# Mutating a nanobody against the MPN domain of SRU_2338

The surface this nanobody covers lies on the MPN domain of UPF0758 protein SRU_2338 from Salinibacter ruber. It is formed by helices and their adjoining loops, and it mixes nonpolar side chains with charged and polar ones. All structures and binding effects described here are predictions, and none has been measured.

Target sequence: QVTCPADVADVYGPLLRDLDKEVFKVVHLNTANVIIGDYTVSEGGLSSSVVEPRGVFEQAILDDAAAVICLHNHPSGNPEPSREDIRITRQLAEAGGTMGIPVHDHLIIAGTKHTSLAERGVI

Starting nanobody sequence: EVQLVESGGGLVQPGGSLTLSCAASGSTSSIDFTAWYRQAPGKKRELVAGIFSRGITRYMDSVKGRFTISRDNAKNSVYLQMNSLRAEDTAVYYCAAYILAPGTISVYWGQGTLVTVSS

Co-folded model of the target and the binder:
């Protein structure tokens, strides 16, 4: 059961921190905030590919998710969000809220560090 | 852009049925998700049912098994079949269409159609 950003980072940090490319994943949660699955939206980095909001929400519905958490890694080790990270987070959260699939957070995994955009007030 | 016109609302007795229609015009090939929302007096607008362009559907719990959303691509229309209607289904029903493109998320709303369920 997810209760804070560190819970997600503990599960996904080891899977993502050593990758040599950016991977954008969406974690699917049930009504009790238990992780029930995840979906890789893009590989090869956000600068070389564009996150497709349709795919985020279609796959969440297919998995019967009540809510999602977005995450991606920065191979550089820099945990700071880019302007694009902030923009996509706000867009997904706004659409999710009206579509009934809340985006609880977006986590950036950078080495052993992580940044929660919800804690930063982005969403 | 996208224009939406709802139709099919009306007065119906409890247990009855209605079919709502949402006809889209304009840039309809760009629509990724179309949904019905409803708003009863004094309440917030809430999602009733939605359908993605690929056919994946979502329903609020209170309408599952009673309402069916469907799409006719040739007519650029989305339908809400409402069966076993109850007084609590009384509301203005709105159609909304979403364009979920990278970097741009847009929503377009119709003007609504009134459904009244009353004995």
């Amino acid at each position: 059961q997810v209760t804070c950003p560190a819970d997600v980072a503990d599960v996904y940090g080891p899977l993502l921190r050593d990758l040599d490319k950016e991977v954008f994943k969406v974690v699917h949660l049930n009504t009790a905030n238990v992780i029930i699955g995840d979906y890789t939206v893009s590989e090869g980095g956000l600068s070389s590919s564009v996150v497709e909001p349709r795919g985020v929400f279609e796959q969440a519905i297919l998995d019967d998710a009540a809510a999602v958490i977005c995450l991606h890694n920065h191979p550089s080790g820099n945990p700071e969000p880019s302007r694009e990270d902030i923009r996509i987070t706000r867009q997904l959260a706004e659409a999710g809220g009206t579509m009934g699939i809340p985006v609880h957070d977006h986590l950036i995994i950078a080495g052993t560090k992580h940044t929660s955009l919800a804690e930063r007030g982005v969403i | 852009e996208v224009q939406l016109v709802e139709s099919g609302g009306g007065l119906v007795q409890p247990g009855g049925s209605l079919t709502l229609s949402c006809a889209a015009s304009g840039s309809t090939s760009s629509i990724d998700f179309t949904a019905w929302y409803r708003q009863a007096p004094g309440k917030k607008r809430e999602l009733v049912a939605g359908i993605f362009s690929r056919g994946i559907t979502r329903y609020m719990d209170s309408v599952k098994g009673r309402f069916t959303i469907s799409r006719d691509n040739a007519k650029n229309s989305v339908y809400l079949q409402m069966n076993s209607l109850r007084a609590e289904d009384t509301a203005v029903y709105y159609c909304a269409a979403y364009i979920l493109a990278p970097g741009t998320i847009s929503v377009y709303w119709g003007q609504g159609t009134l459904v009244t369920v009353s004995s």

Residues are numbered sequentially along each chain, without an antibody numbering scheme. The binder meets the target with its three variable loops, CDR1, CDR2 and CDR3, and with part of its framework. Each trial is built on, and compared with, the baseline, meaning the best design so far.

Trial 1. The model suggests that Pro102Glu leaves affinity lower than before. In the baseline, this CDR3 proline rests against target Glu52, whereas the variant has no reliable pose. Glutamate would put like charges side by side and remove a ring that stiffens the loop, and either change could explain the drop. The starting design remains the baseline.

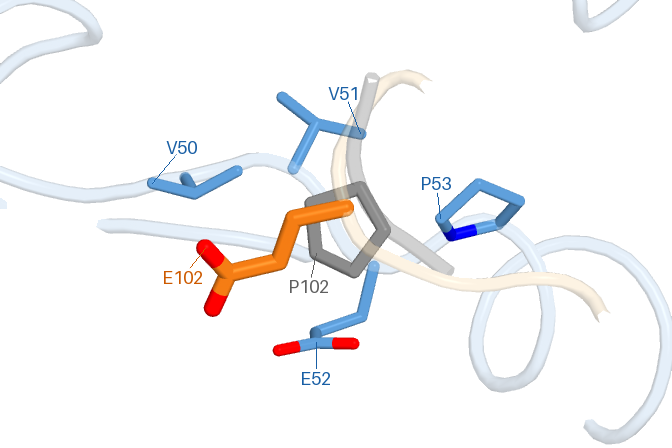
Pro102Glu is laid onto the baseline pose near target Val51, Glu52 and Pro53, with the old side chain gray, the new one orange and target residues blue. Each close-up shows one of several predicted models, with close polar atoms joined by dashes; the text goes by what most predictions agree on, which may be fewer bonds.

Trial 2. Ser53Arg and Ile105Leu together are predicted to compromise affinity severely. Binder Ser53 only grazes target Arg54 and Glu58, while Ile105 in CDR3 lies against target Pro53, Gln91 and Ala95. The variant cannot be placed with confidence. Repulsion from target Arg54 and a poorer fit of leucine's branching are both plausible causes, and neither mutation is kept.

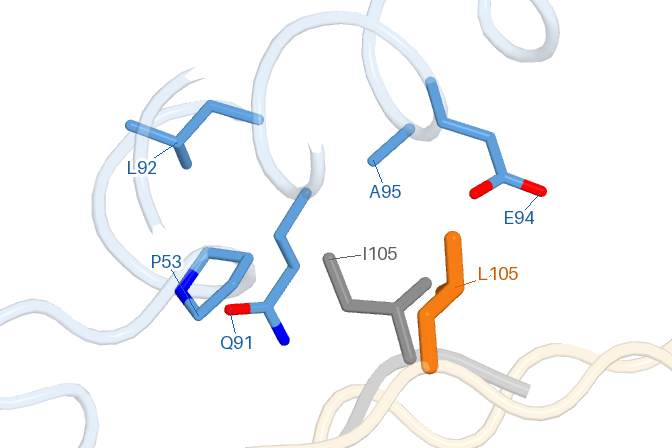
Ile105Leu is shown with target Pro53, Gln91 and Ala95.

Trial 3. For Leu100Thr with Ile105Leu, predicted affinity is sharply down. Leu100 in CDR3 normally sits among target Pro53, Arg54 and Met99, sharing the proline with binder Ile105. No dependable pose emerges, but a smaller, polar threonine and a reshaped neighbor could loosen this cluster. The pair is dropped.

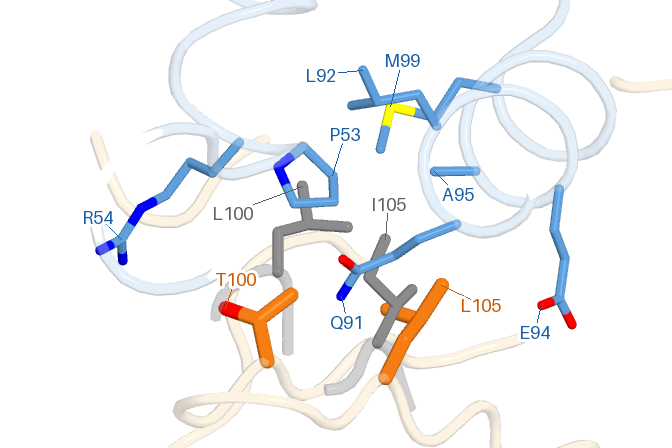
Leu100Thr and Ile105Leu are shown with target Pro53, Arg54, Gln91 and Met99.

Trial 4. With Leu100Ile and Thr104Leu introduced, computed affinity falls steeply, so the baseline stands. Binder Thr104 has only a glancing contact with target Gln91, and the variant's placement is uncertain. Isoleucine branches closer to the backbone than leucine and may fit less well against target Pro53, Arg54 and Met99, although the second mutation could also be responsible.

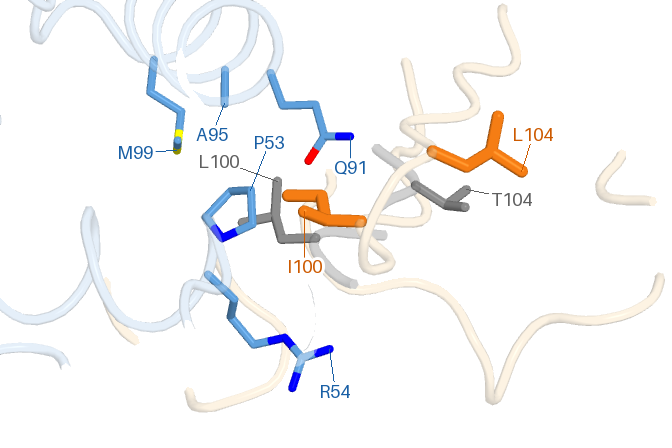
Leu100Ile and Thr104Leu are shown with target Pro53, Arg54, Gln91 and Met99.

Trial 5. The Phe33Asn variant is expected to bind far less tightly than the baseline and is set aside. Phe33 in CDR1 leans on target Met99, and with asparagine there the model finds no convincing pose. Aromatic rings pair well with methionine's sulfur-containing side chain, so a small polar amide is probably a poor substitute.

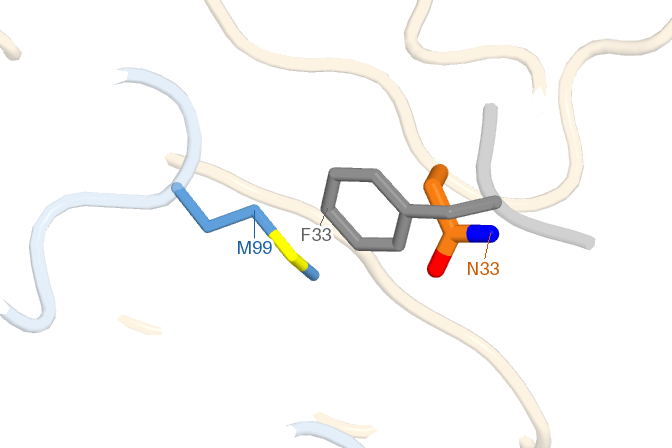
Phe33Asn is shown with target Met99.

Trial 6. The model suggests that Asp32Ser with Pro102Asn leaves affinity much lower, and neither is kept. Binder Asp32 forms a salt bridge with target Arg54, and binder Pro102 touches target Glu52. Serine cannot supply the charge, and asparagine lacks proline's rigidity. The variant has no trustworthy pose, and the two effects cannot be separated.

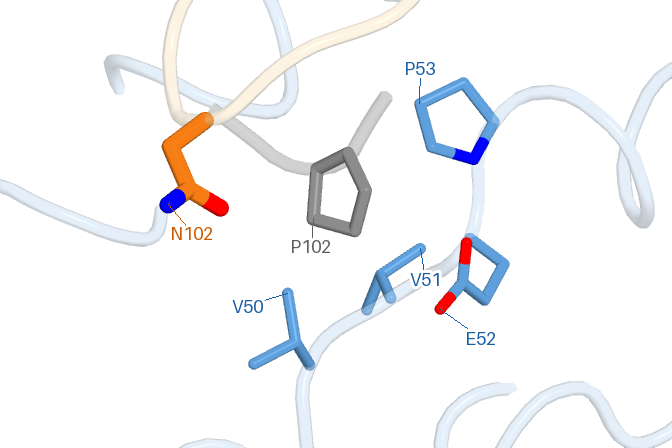
Pro102Asn is laid onto the baseline pose near target Val51, Glu52 and Pro53.

Trial 7. The binder mutation Arg54Ala is predicted to leave affinity about the same. This CDR2 arginine forms a salt bridge with target Glu58, which alanine hardly reaches. The bridge may be worth little because pairing charges costs them both hydration and freedom of movement. With no gain, arginine stays.

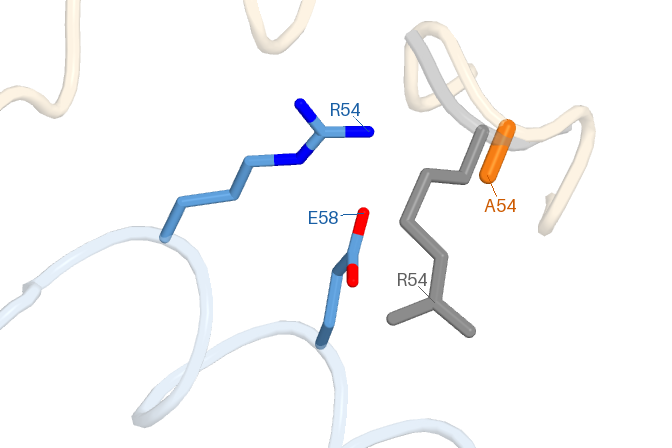
Binder Arg54Ala is shown with the target's Arg54 and Glu58.

Trial 8. For Phe33Gly with Phe52Tyr, modelled affinity is far down, and the baseline is unchanged. Phe52 in CDR2 nestles against target Phe57, Glu58, Ile61 and Met99, where an added hydroxyl might be hard to accommodate. Glycine removes the binder's Phe33 ring from target Met99, echoing trial 5. Either could explain why the variant lacks a reliable pose.

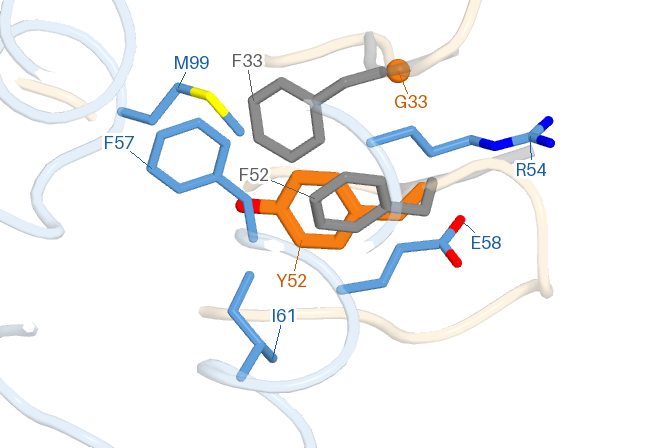
Phe33Gly and Phe52Tyr are laid onto the baseline pose near target Phe57, Glu58, Ile61 and Met99.

Trial 9. With Asp32Tyr and Ser53Asp introduced, predicted affinity falls heavily. Tyrosine gives up the salt bridge to target Arg54 and adds bulk. The new aspartate could lie near that arginine, but also near target Glu58, which would repel it. These remain guesses because the pose is uncertain, and both mutations are discarded.

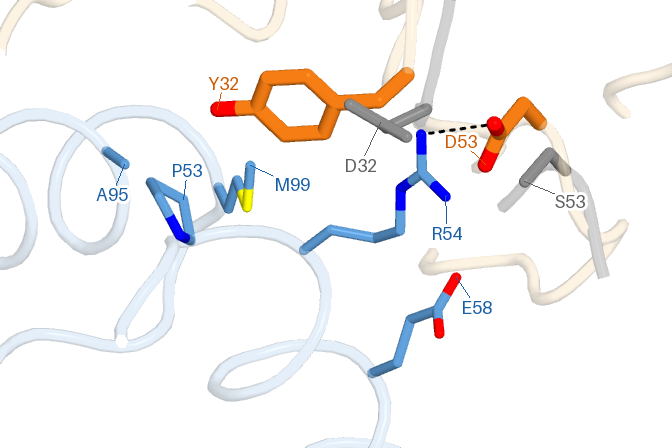
Asp32Tyr and Ser53Asp are shown with target Arg54 and Glu58.

Trial 10. The variant carrying Arg58Lys and Leu100Phe is expected to bind about as tightly as the baseline, which stays. In CDR2, lysine keeps arginine's contact with target Ile61 and rests against target Gly100 instead of hydrogen bonding to its backbone. Phenylalanine meets target Pro53, Arg54 and Met99, as leucine does. Elsewhere, binder Tyr98 loses its hydrogen bond to target Thr98, and binder Pro102 leaves target Glu52. A level result can hide offsetting effects.

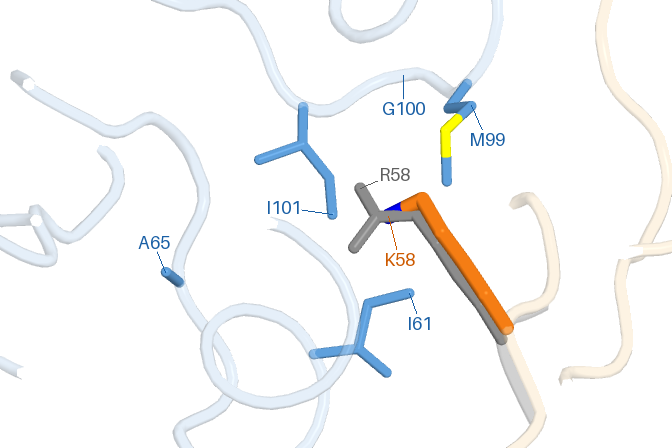
Arg58Lys is shown with target Ile61, Gly100 and Ile101.

Trial 11. The model suggests that Leu100Asp with Gly103Thr leaves affinity far lower, and the pair is rejected. No credible pose is found. Aspartate would bring a charge to leucine's place beside target Pro53 and Met99, a cost that nearby target Arg54 may not repay. Threonine could also restrict the backbone where binder Gly103 hydrogen bonds to target Gln91.

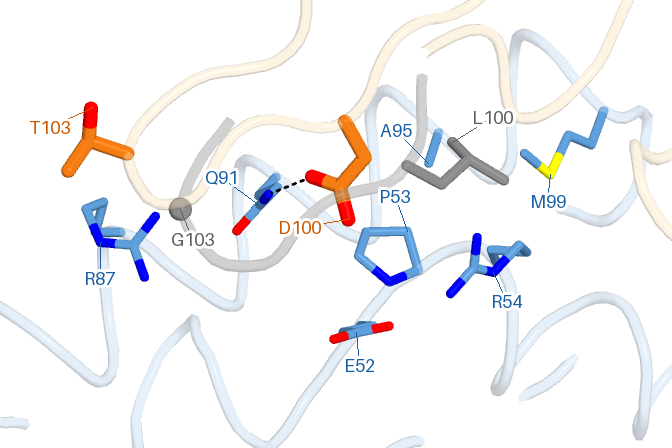
Leu100Asp and Gly103Thr are shown with target Pro53, Arg54, Gln91 and Met99.

Trial 12. Tyr98Phe and Leu100Phe together are predicted to preserve affinity without improving it, so neither is adopted. Binder Phe98 replaces the hydrogen bond to target Thr98 with packing and still touches target Met99, while binder Phe100 retains leucine's partners. Binder Asp32 and Pro102 lose their packing against target Arg54 and Glu52, respectively. The tyrosine hydroxyl appears dispensable in this setting.

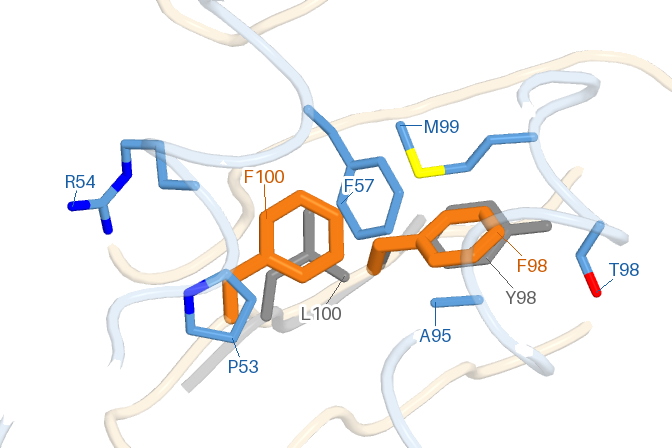
Tyr98Phe and Leu100Phe are shown with target Pro53, Arg54, Thr98 and Met99.

Trial 13. For Leu100Phe with Ala101Arg, computed affinity is roughly flat, and the starting design is still the baseline. Phenylalanine again covers target Pro53, Arg54 and Met99, while binder Asp32 loses its packing against that arginine. Binder Ala101 skims target Pro53, and its longer replacement only brushes target Val51, Glu52 and Pro53, so the added charge seems to find no useful partner.

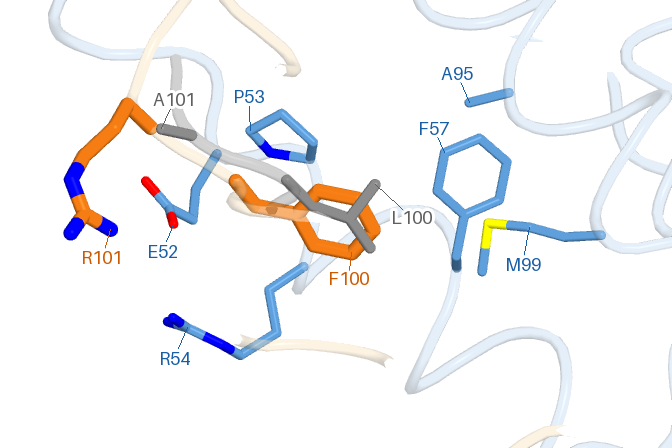
Leu100Phe and Ala101Arg are shown with target Glu52, Pro53, Arg54 and Met99.

Trial 14. With Arg58Lys introduced alone, predicted affinity rises, and this variant becomes the baseline. Lysine again lies against target Ile61 and Gly100, giving up arginine's hydrogen bond to the glycine backbone. Its slimmer tip may fit better, though the contacts do not clearly explain the gain. Comparison with trial 10 suggests that Leu100Phe cancels the benefit there.

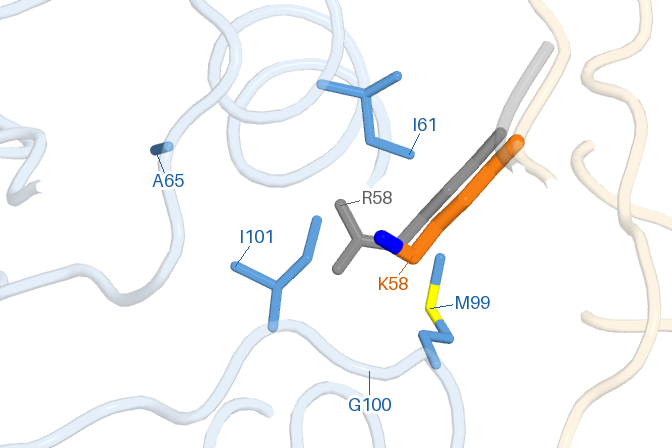
Arg58Lys is shown beside target Ile61, Ala65 and Gly100.

Trial 15. The variant with Phe52Leu and Tyr98Leu is expected to bind about as tightly as the new baseline and is not kept. Binder Leu52 holds target Glu58 and Ile61 but loses the contacts with target Arg54, Phe57 and Met99 that the ring makes in this baseline. Binder Leu98 touches target Thr98 and Met99 without tyrosine's hydrogen bond. Elsewhere, binder Lys58 reaches target Ile101, binder Val107 reaches target Thr98, and the backbone hydrogen bond from binder Leu100 to target Arg54 rearranges. Gains and losses may balance.

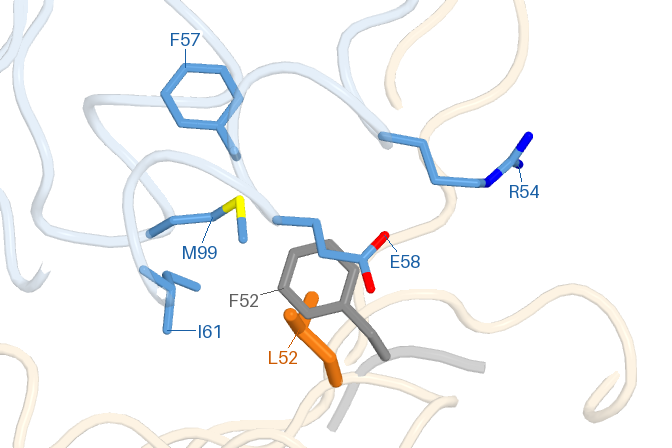
Phe52Leu is shown with target Phe57, Glu58, Ile61 and Met99.

Trial 16. The model suggests that Tyr98Phe with Val107Ile leaves affinity higher, and both join Lys58 in the baseline. Phenylalanine trades the hydrogen bond to target Thr98 for packing and stays against target Met99. Binder Val107 has no steady contact, whereas the larger isoleucine reaches target Thr98, as does framework Trp109. A snugger nonpolar surround for this threonine is a plausible explanation, but neither mutation can be credited alone.

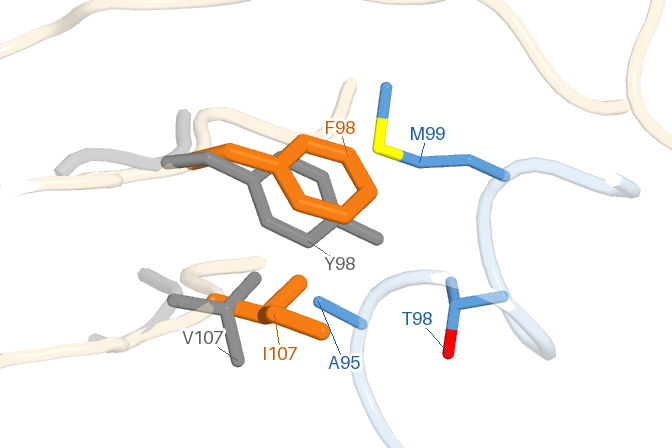
Tyr98Phe and Val107Ile are shown with target Ala95, Thr98 and Met99.

Trial 17. Phe52Met and Thr104Asp together are predicted to boost affinity, and both are carried forward. Methionine keeps only target Glu58 and Ile61 among the ring's partners, and binder position 104 makes no steady contact before or after. Meanwhile, binder Leu100 gains target Phe57, and binder Pro102 gains target Pro53. A flexible methionine might let CDR3 settle closer, or aspartate might influence the loop's shape. The trial cannot distinguish these possibilities.

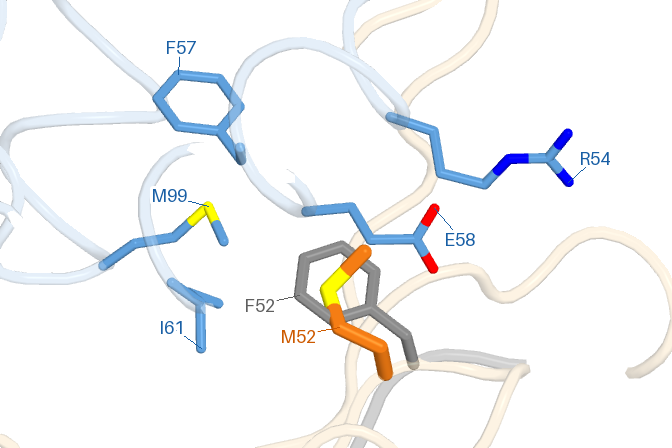
Phe52Met is shown with target Phe57, Glu58, Ile61 and Met99.

The best design overall carries Phe52Met, Arg58Lys, Tyr98Phe, Thr104Asp and Val107Ile. It is predicted to bind far better than the starting nanobody, and its interface is modelled with confidence.

Final sequence: EVQLVESGGGLVQPGGSLTLSCAASGSTSSIDFTAWYRQAPGKKRELVAGIMSRGITKYMDSVKGRFTISRDNAKNSVYLQMNSLRAEDTAVYYCAAFILAPGDISIYWGQGTLVTVSS

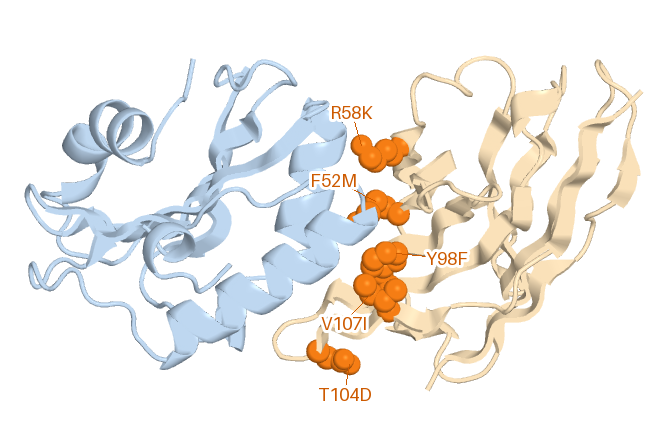
The whole final complex is shown with the target pale blue, the binder pale orange and the side chains that differ from the start as orange spheres.

Against this target, the predictions favor well-fitted nonpolar side chains. Binder Phe33 supplies a ring against target Met99, binder Leu100 spans target Pro53, Arg54, Phe57 and Met99, and binder Pro102 and Ile105 also meet target Pro53. Binder Phe98, Ile107 and Trp109 gather around target Thr98, whose backbone accepts a hydrogen bond from binder Tyr37. Beside target Ile61, the favored binder residues are Ile56, lysine at 58 and methionine at 52, the last tested only together with Asp104.

The predictions also favor keeping binder Asp32 opposite target Arg54, although it is only ever changed in pairs, whereas the salt bridge to target Glu58 seems optional. They argue against removing the ring at binder position 33 or placing glutamate at 102. With the caution due to paired mutations, they also discourage polar or beta-branched residues at binder position 100, charges at 53 and leucine at 105.